# Side-chain recognition in a minibinder for Cas2

The target is the bacterial CRISPR-associated endoribonuclease Cas2.

Target sequence: MLLISYDISDTKLRTKFSKFLEKYGERIQYSVFEIKNSERVLKNIEAEIRNYFEKKFTQNDSILIFHLSENCKITRYGNAKNRETDVLIV

Starting binder sequence: QVDFPNGRLERISPNLVRHTRFFDDGTVKAILEVEIRDGLLVIVTRYADGRVERTVLPAPPPQ

Structure prediction before any mutation:
């Protein structure tokens, strides 16, 4: 299971991202999606983020991916220095 | 705790993560909390304008 939380200021880019996520999962909050399964889906989502969405971010835009079935790992995309943060459930 | 230009990611407890987003002036824009407890995934977002979104889902099985 993945949770994807995003903060994208441009309305057209934000809508494009949410419609992209709808191919793989369901909106559970205004800016949060639940994606069920799998490594293949995750690879596709991350590729599109790196190759398209992240390149169009403003300074304050971000995407967080919560990897809940993998020790609660969190991956962040945005114009910040720290890309990945591990949050372990002990 | 991990700080970003306009955000902060905190591990509040083993099962609770908080992501705080800030406006450019440093005031709080939104607080997202993701928690796993009692077999439930609890997701709460609190916005500066007072809106609250609460979602409760079955938690994924432990890995």
């Amino acid at each position: 299971m993945l949770l994807i939380s995003y903060d994208i200021s441009d309305t057209k880019l934000r809508t494009k991202f949410s419609k992209f996520l709808e191919k793989y999962g369901e909106r559970i909050q205004y800016s949060v999606f639940e994606i069920k399964n799998s490594e293949r889906v995750l690879k596709n989502i991350e590729a599109e983020i790196r190759n398209y969405f992240e390149k169009k971010f403003t300074q304050n835009d971000s995407i967080l991916i919560f990897h809940l079935s993998e020790n609660c790992k969190i991956t962040r995309y945005g114009n910040a220095k720290n890309r990945e943060t591990d949050v372990l459930i002990v | 705790q991990v700080d970003f230009p306009n955000g902060r990611l905190e591990r509040i407890s083993p099962n609770l993560v908080r992501h705080t987003r800030f406006f450019d002036d440093g005031t709080v824009k939104a607080i997202l909390e993701v928690e796993i407890r009692d077999g439930l995934l609890v997701i709460v977002t609190r916005y500066a304008d007072g809106r609250v979104e609460r979602t409760v889902l079955p938690a994924p099985p432990p890995q």

All structures here are computed, and each verdict on binding is a prediction from a modeled interface, not a measurement.

## 1. Ile43 to Val and Leu57 to Arg

Binder Ile43 rests against target Leu3 and forms a backbone hydrogen bond to target Gln29, while binder Leu57 touches target Ile28. With both replacements, the design is more likely to bind, by the model, and becomes the baseline.

Val43 keeps the same contacts. Arg57 still touches target Ile28 and adds salt bridges to target Glu26 and Glu34. The gain probably comes from pairing a long, positive side chain with this acidic patch, though the replacements are not tested separately.

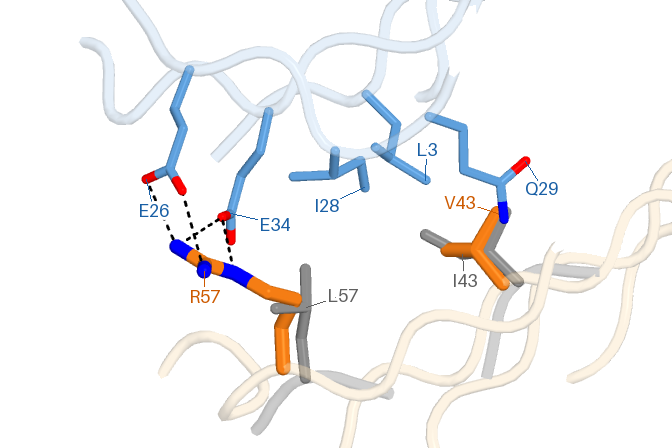
Ile43 to Val and Leu57 to Arg near target Leu3, Glu26, Ile28 and Glu34, with old side chains gray, new ones orange and target residues blue. Each close-up shows one of several predicted models, with close polar atoms joined by dashes; the text counts only contacts that most of the models share.

## 2. Val17 to Asn and Leu32 to Arg

These binder strand residues contact target Ile74 and Phe66, respectively. The replacements are expected to hurt greatly, and the baseline stays. The variant cannot be placed reliably on the target. Burying polar or charged groups against a hydrophobic surface is a likely cost at either position.

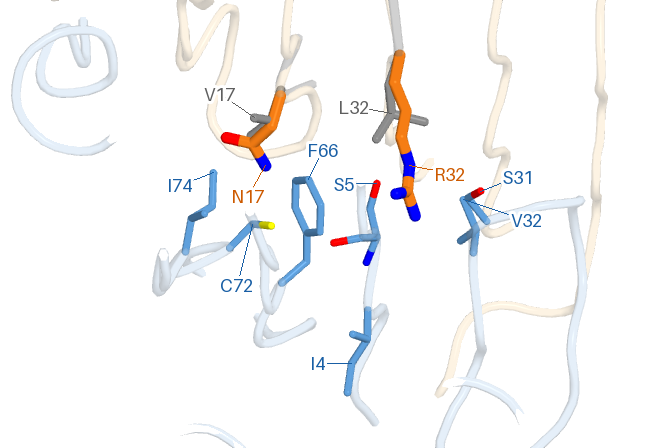
Val17 to Asn and Leu32 to Arg, laid onto the baseline pose, near target Phe66, Cys72 and Ile74.

## 3. Glu10 to Lys and Arg57 to Met

Binder Glu10 has no lasting contact, whereas Arg57 pairs with target Glu26 and Glu34. The model finds this variant less likely to bind. Met57 touches target Ile28 and Glu34 but cannot form salt bridges, which plausibly explains the decline. Lys10 stays uninvolved.

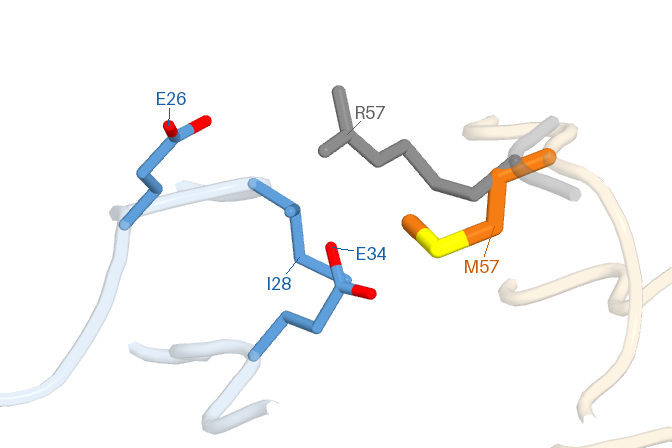
Arg57 to Met beside target Glu26, Ile28 and Glu34.

## 4. Arg11 to Ile, Val44 to Arg and Pro58 to Tyr

Binder Arg11 lies against target Cys72 and Val90 and hydrogen-bonds to the cysteine's backbone. Val44 grazes target Gln29, and Pro58 grazes target Met1 and Glu34. Together the replacements are expected to hurt.

The binder shifts, Ile11 meets target Val87, and the hydrogen bond disappears. That loss may matter, but three replacements and a moved pose obscure the cause.

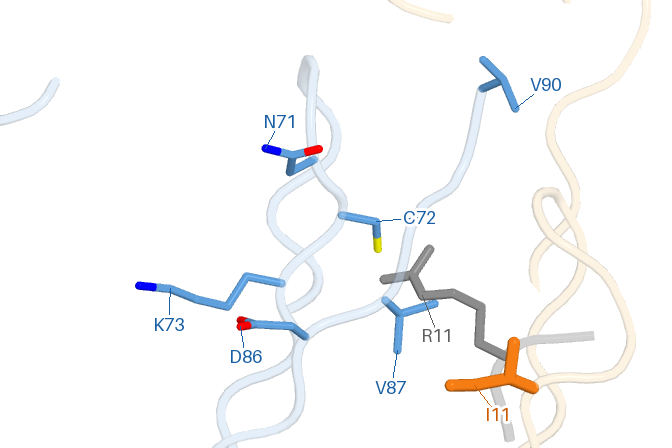
Arg11 to Ile near target Cys72, Val87 and Val90.

## 5. Glu33 to Asp and Arg57 to Leu

Binder Glu33 has no regular target partner, while Arg57 bridges target Glu26 and Glu34. Binding becomes less likely, by the model. Leu57 retains only target Ile28, the pose moves, and binder Arg11 leaves target Val90. Both uncharged replacements at position 57 accompany a decline, suggesting that its charge matters.

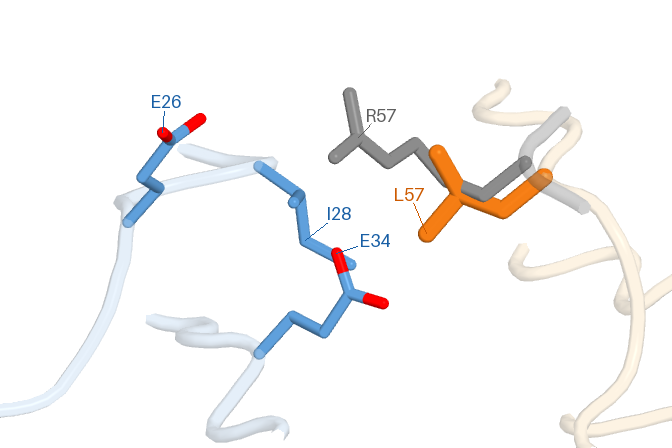
Arg57 to Leu beside target Glu26, Ile28 and Glu34.

## 6. His19 to Gln

His19, on the binder's third strand, sits against target Leu64. This single replacement is expected to hurt. Gln19 keeps that contact and even adds a hydrogen bond to target Ser5, so the contacts do not explain the result. Perhaps a rigid ring fits here better than a flexible amide.

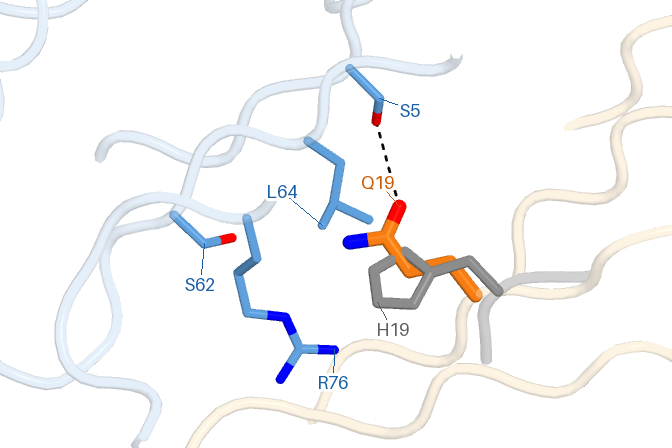
His19 to Gln near target Ser5 and Leu64.

## 7. Lys29 to Tyr and Glu53 to Asp

Binder Lys29 forms a salt bridge with target Asp7. Glu53 hydrogen-bonds through its backbone to target Gln29 and also bonds to the backbone of target Tyr30. By the model, the variant is far less likely to bind.

No dependable pose emerges. Tyrosine cannot keep the salt bridge, and aspartate has a shorter reach, so either could contribute.

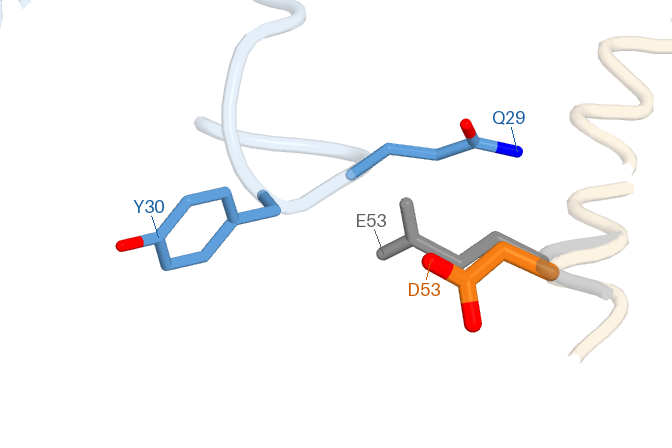
Glu53 to Asp beside target Gln29 and Tyr30.

## 8. Ile36 to Leu, Val44 to Ile and Arg54 to Glu

Binder Ile36 contacts target Leu68, while Val44 and Arg54 only brush target Gln29. Predicted binding is essentially unchanged, and the baseline stays. Leu36 loses its contact and the other two remain marginal, even with a charge reversed, suggesting that these positions are peripheral.

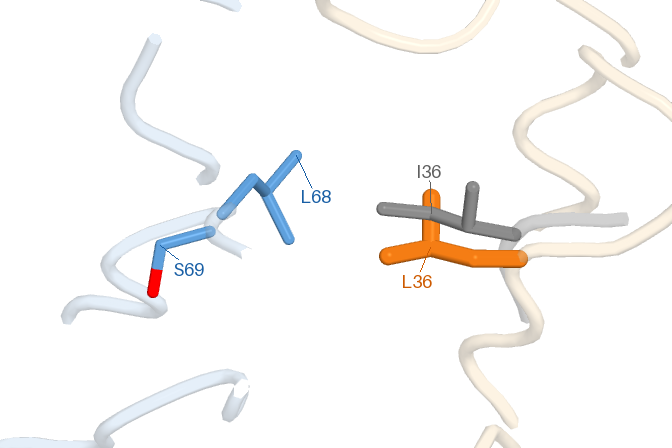
Ile36 to Leu near target Leu68 and Ser69.

## 9. Glu10 to Asp, Val17 to Leu and Ala59 to Gln

Of these binder residues, only Val17 consistently touches the target, at Ile74. The combination is expected to hurt. Leu17 meets target Phe66 instead, the binder shifts, and the other two stay out of contact. Leucine's different branching may disturb the fit, although its effect is not isolated.

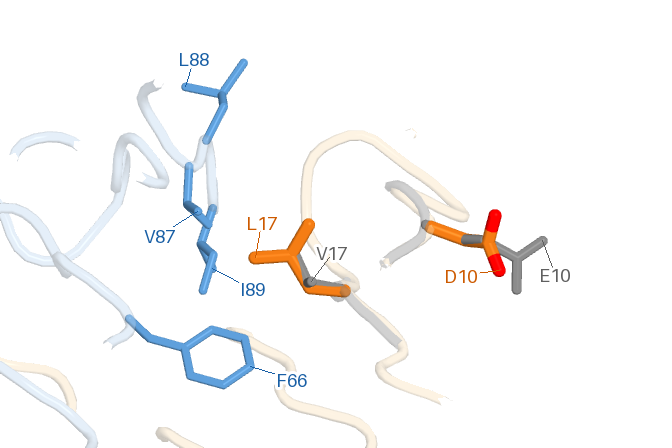
Val17 to Leu and Glu10 to Asp, with the old binder laid onto the new pose, near target Phe66, Val87, Leu88 and Ile89.

## 10. Glu53 to Ser

Glu53, on the binder's sixth strand, hydrogen-bonds to target Gln29 and Tyr30. The replacement is expected neither to help nor to hurt, and is not kept.

Ser53 preserves the packing and backbone bond with target Gln29 but loses the bond to target Tyr30, which thus seems dispensable. This casts suspicion on Lys29 to Tyr in trial 7, though Asp53 could carry its own penalty.

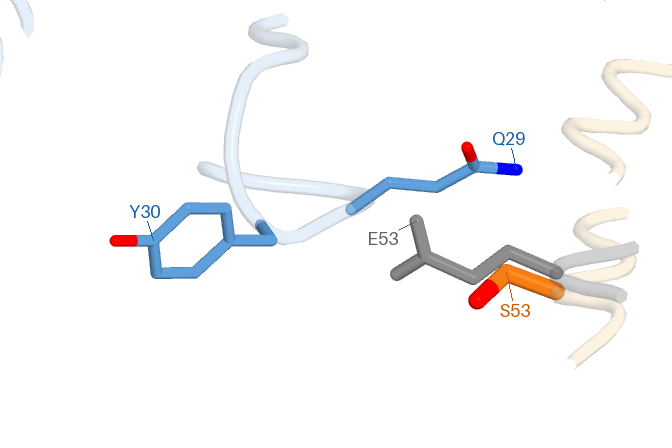
Glu53 to Ser beside target Gln29 and Tyr30.

## 11. Leu9 to Val and Val44 to Ala

Binder Leu9 nestles against target Ile74 and Ile89, while Val44 skims target Gln29. The smaller pair leaves the design less likely to bind, by the model. Val9 scarcely reaches target Ile74 and Val87, Ala44 remains marginal, and binder Arg11 loses target Val90. Thinner hydrophobic packing at position 9 is the likelier cause.

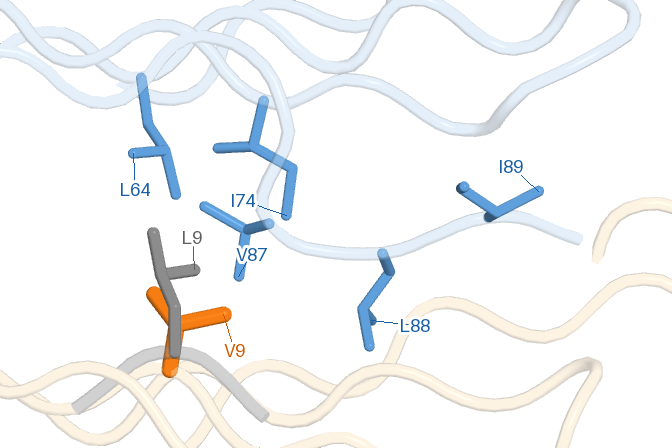
Leu9 to Val near target Ile74, Val87 and Ile89.

## 12. Val17 to Met and Ile36 to Val

Binder Val17 touches target Ile74, and Ile36 touches target Leu68. The modeled prospect of binding holds level, so the baseline stands.

Met17 keeps target Ile74 and adds Cys72, while Val36 nearly loses its partner. Flexible methionine may adapt where leucine does not, or a gain and a loss may cancel.

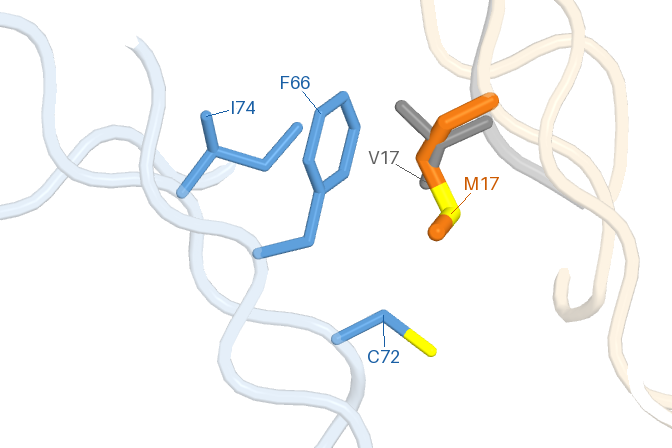
Val17 to Met near target Phe66, Cys72 and Ile74.

## 13. Phe4 to Thr and Leu9 to Ile

Binder Phe4 has no persistent contact in this baseline, and Leu9 lies against target Ile74 and Ile89. The variant is about as likely to bind, by the model, and is not adopted.

Thr4 touches target Arg76, and Ile9 reaches target Leu64 and Ile74. Isoleucine apparently supplies the bulk that valine lacks.

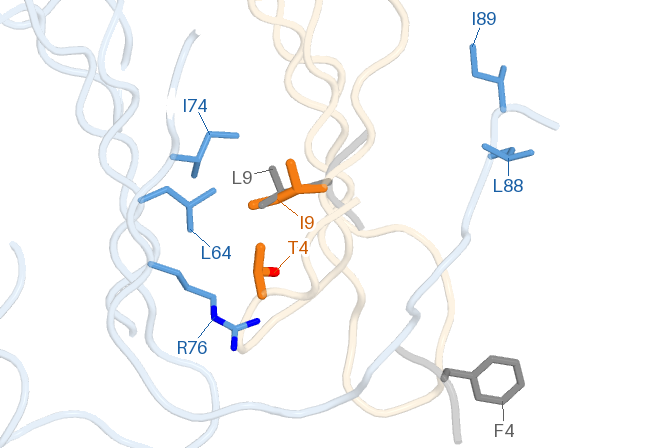
Phe4 to Thr and Leu9 to Ile near target Leu64, Ile74 and Arg76.

## 14. Gly7 to Glu

Gly7, on the binder's second strand, has no side chain and no stable target contact. The replacement is expected to help and enters the baseline.

Glu7 forms a hydrogen bond to target Ser62 and a salt bridge with target Arg76. Binder Arg21 also bonds to that serine, giving up its salt bridge with target Asp7. The new polar network appears to outweigh that loss.

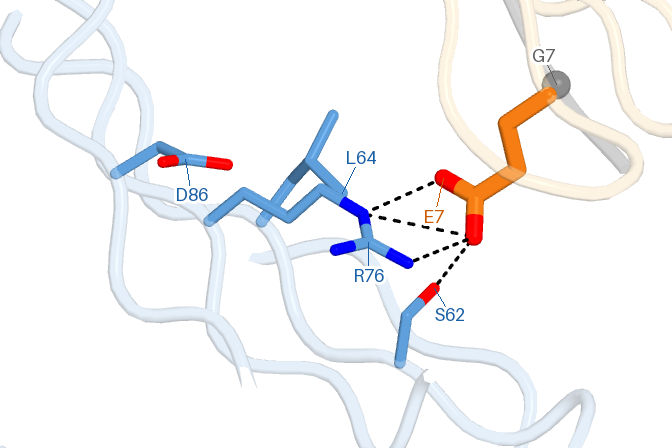
Gly7 to Glu near target Ser62 and Arg76.

## 15. Asp24 to Trp, Tyr47 to Arg and Thr55 to Leu

Binder Asp24 hydrogen-bonds to target Asn60, and Tyr47 grazes target Tyr30. Thr55 rests on target Ile28 and bonds to its backbone and to target Gln29. These replacements are expected to hurt severely.

Trp24 disengages, Arg47 stays marginal, and Leu55 touches target Ile28 without hydrogen bonds. Binder Val43, Arg57 and Pro60 also lose packing, although Arg21 and Leu41 gain contacts. Removing polar anchors probably loosens the fit, but no single replacement can be blamed.

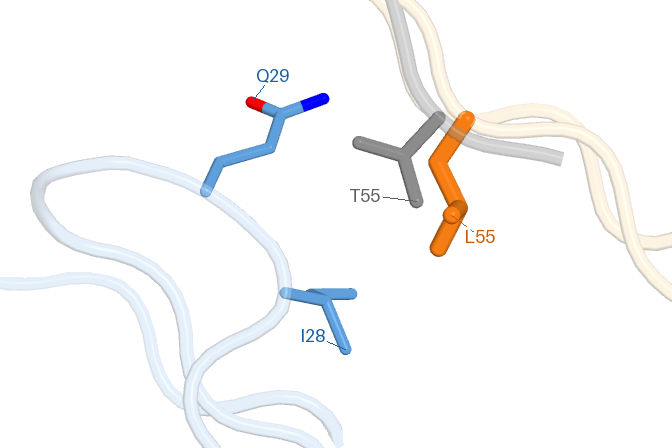
Thr55 to Leu beside target Ile28 and Gln29.

## 16. Phe4 to Ile, Pro5 to Gly and Val42 to Ile

Binder Phe4 now contacts target Arg76, Asp86 and Leu88. Pro5, in a loop, touches target Ala80, and Val42 has no regular target partner. The model makes this variant more likely to bind, and it becomes the baseline.

Ile4 keeps target Arg76 and Leu88, Gly5 hardly reaches target Ala80, and Ile42 stays uninvolved. Binder Leu9 gains target Leu64. A smaller side chain and a freer loop may let the strands settle, though the contacts offer little explanation.

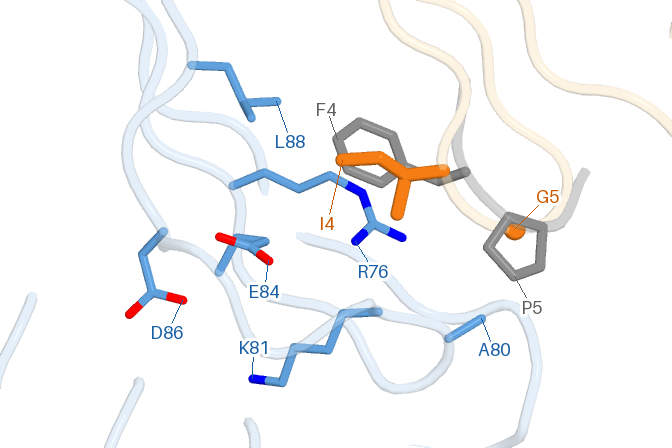
Phe4 to Ile and Pro5 to Gly near target Arg76, Ala80, Asp86 and Leu88.

## 17. Ile4 to Phe, Val34 to Ile and Val56 to Thr

Binder Ile4 touches target Arg76 and Leu88, Val34 touches target Leu3 and Phe66, and Val56 makes no lasting contact. The set is expected to hurt.

The replaced positions keep their contacts. Binder Leu9, however, loses target Leu88, and binder Leu41 takes over from Val43 against target Leu3. Extra bulk at position 4 or 34 may displace neighbors.

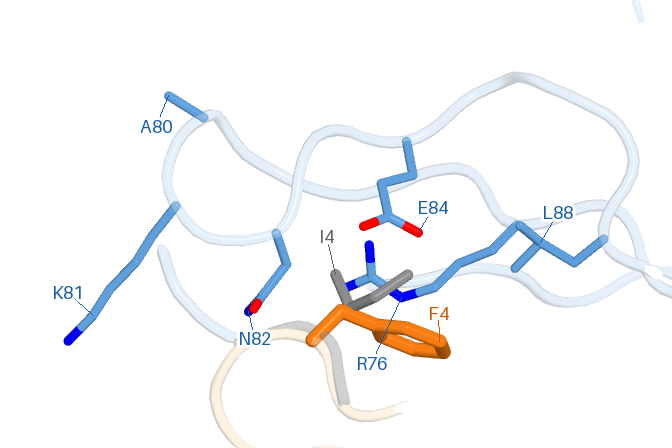
Ile4 to Phe near target Arg76 and Leu88.

## What the target asks of a binder

The best design comes from trial 16 and is far more likely to bind than the start, by the model. It carries Phe4 to Ile, Pro5 to Gly, Gly7 to Glu, Val42 to Ile, Ile43 to Val and Leu57 to Arg.

Final binder sequence: QVDIGNERLERISPNLVRHTRFFDDGTVKAILEVEIRDGLLIVVTRYADGRVERTVRPAPPPQ

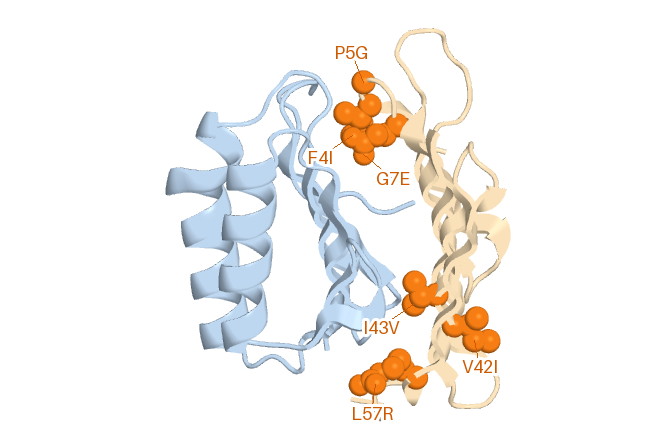
The final complex, with the target pale blue, the binder pale orange and side chains that differ from the start as orange spheres.

The predictions favor a hydrophobic sheet face, with binder positions 9, 17, 32, 34 and 43 covering target Leu3, Leu64, Phe66, Cys72 and Ile74. Leucine or isoleucine appears to suit position 9, and valine or methionine position 17. Histidine is preferred to glutamine at 19.

Around this face, they favor complementary charges: binder Glu7 for target Arg76, Arg57 for target Glu26 and Glu34, and probably Lys29 for target Asp7. They also support keeping the hydrogen bonds of binder Arg11, Asp24 and Thr55, while the backbone bonds from positions 43 and 53 to target Gln29 survive smaller side chains.

The changes they discourage, mostly on evidence from combined replacements, are polar groups at binder positions 17 and 32, a shorter side chain at 9, loss of the charge at 57, and bulky hydrophobic groups in place of hydrogen-bonding ones.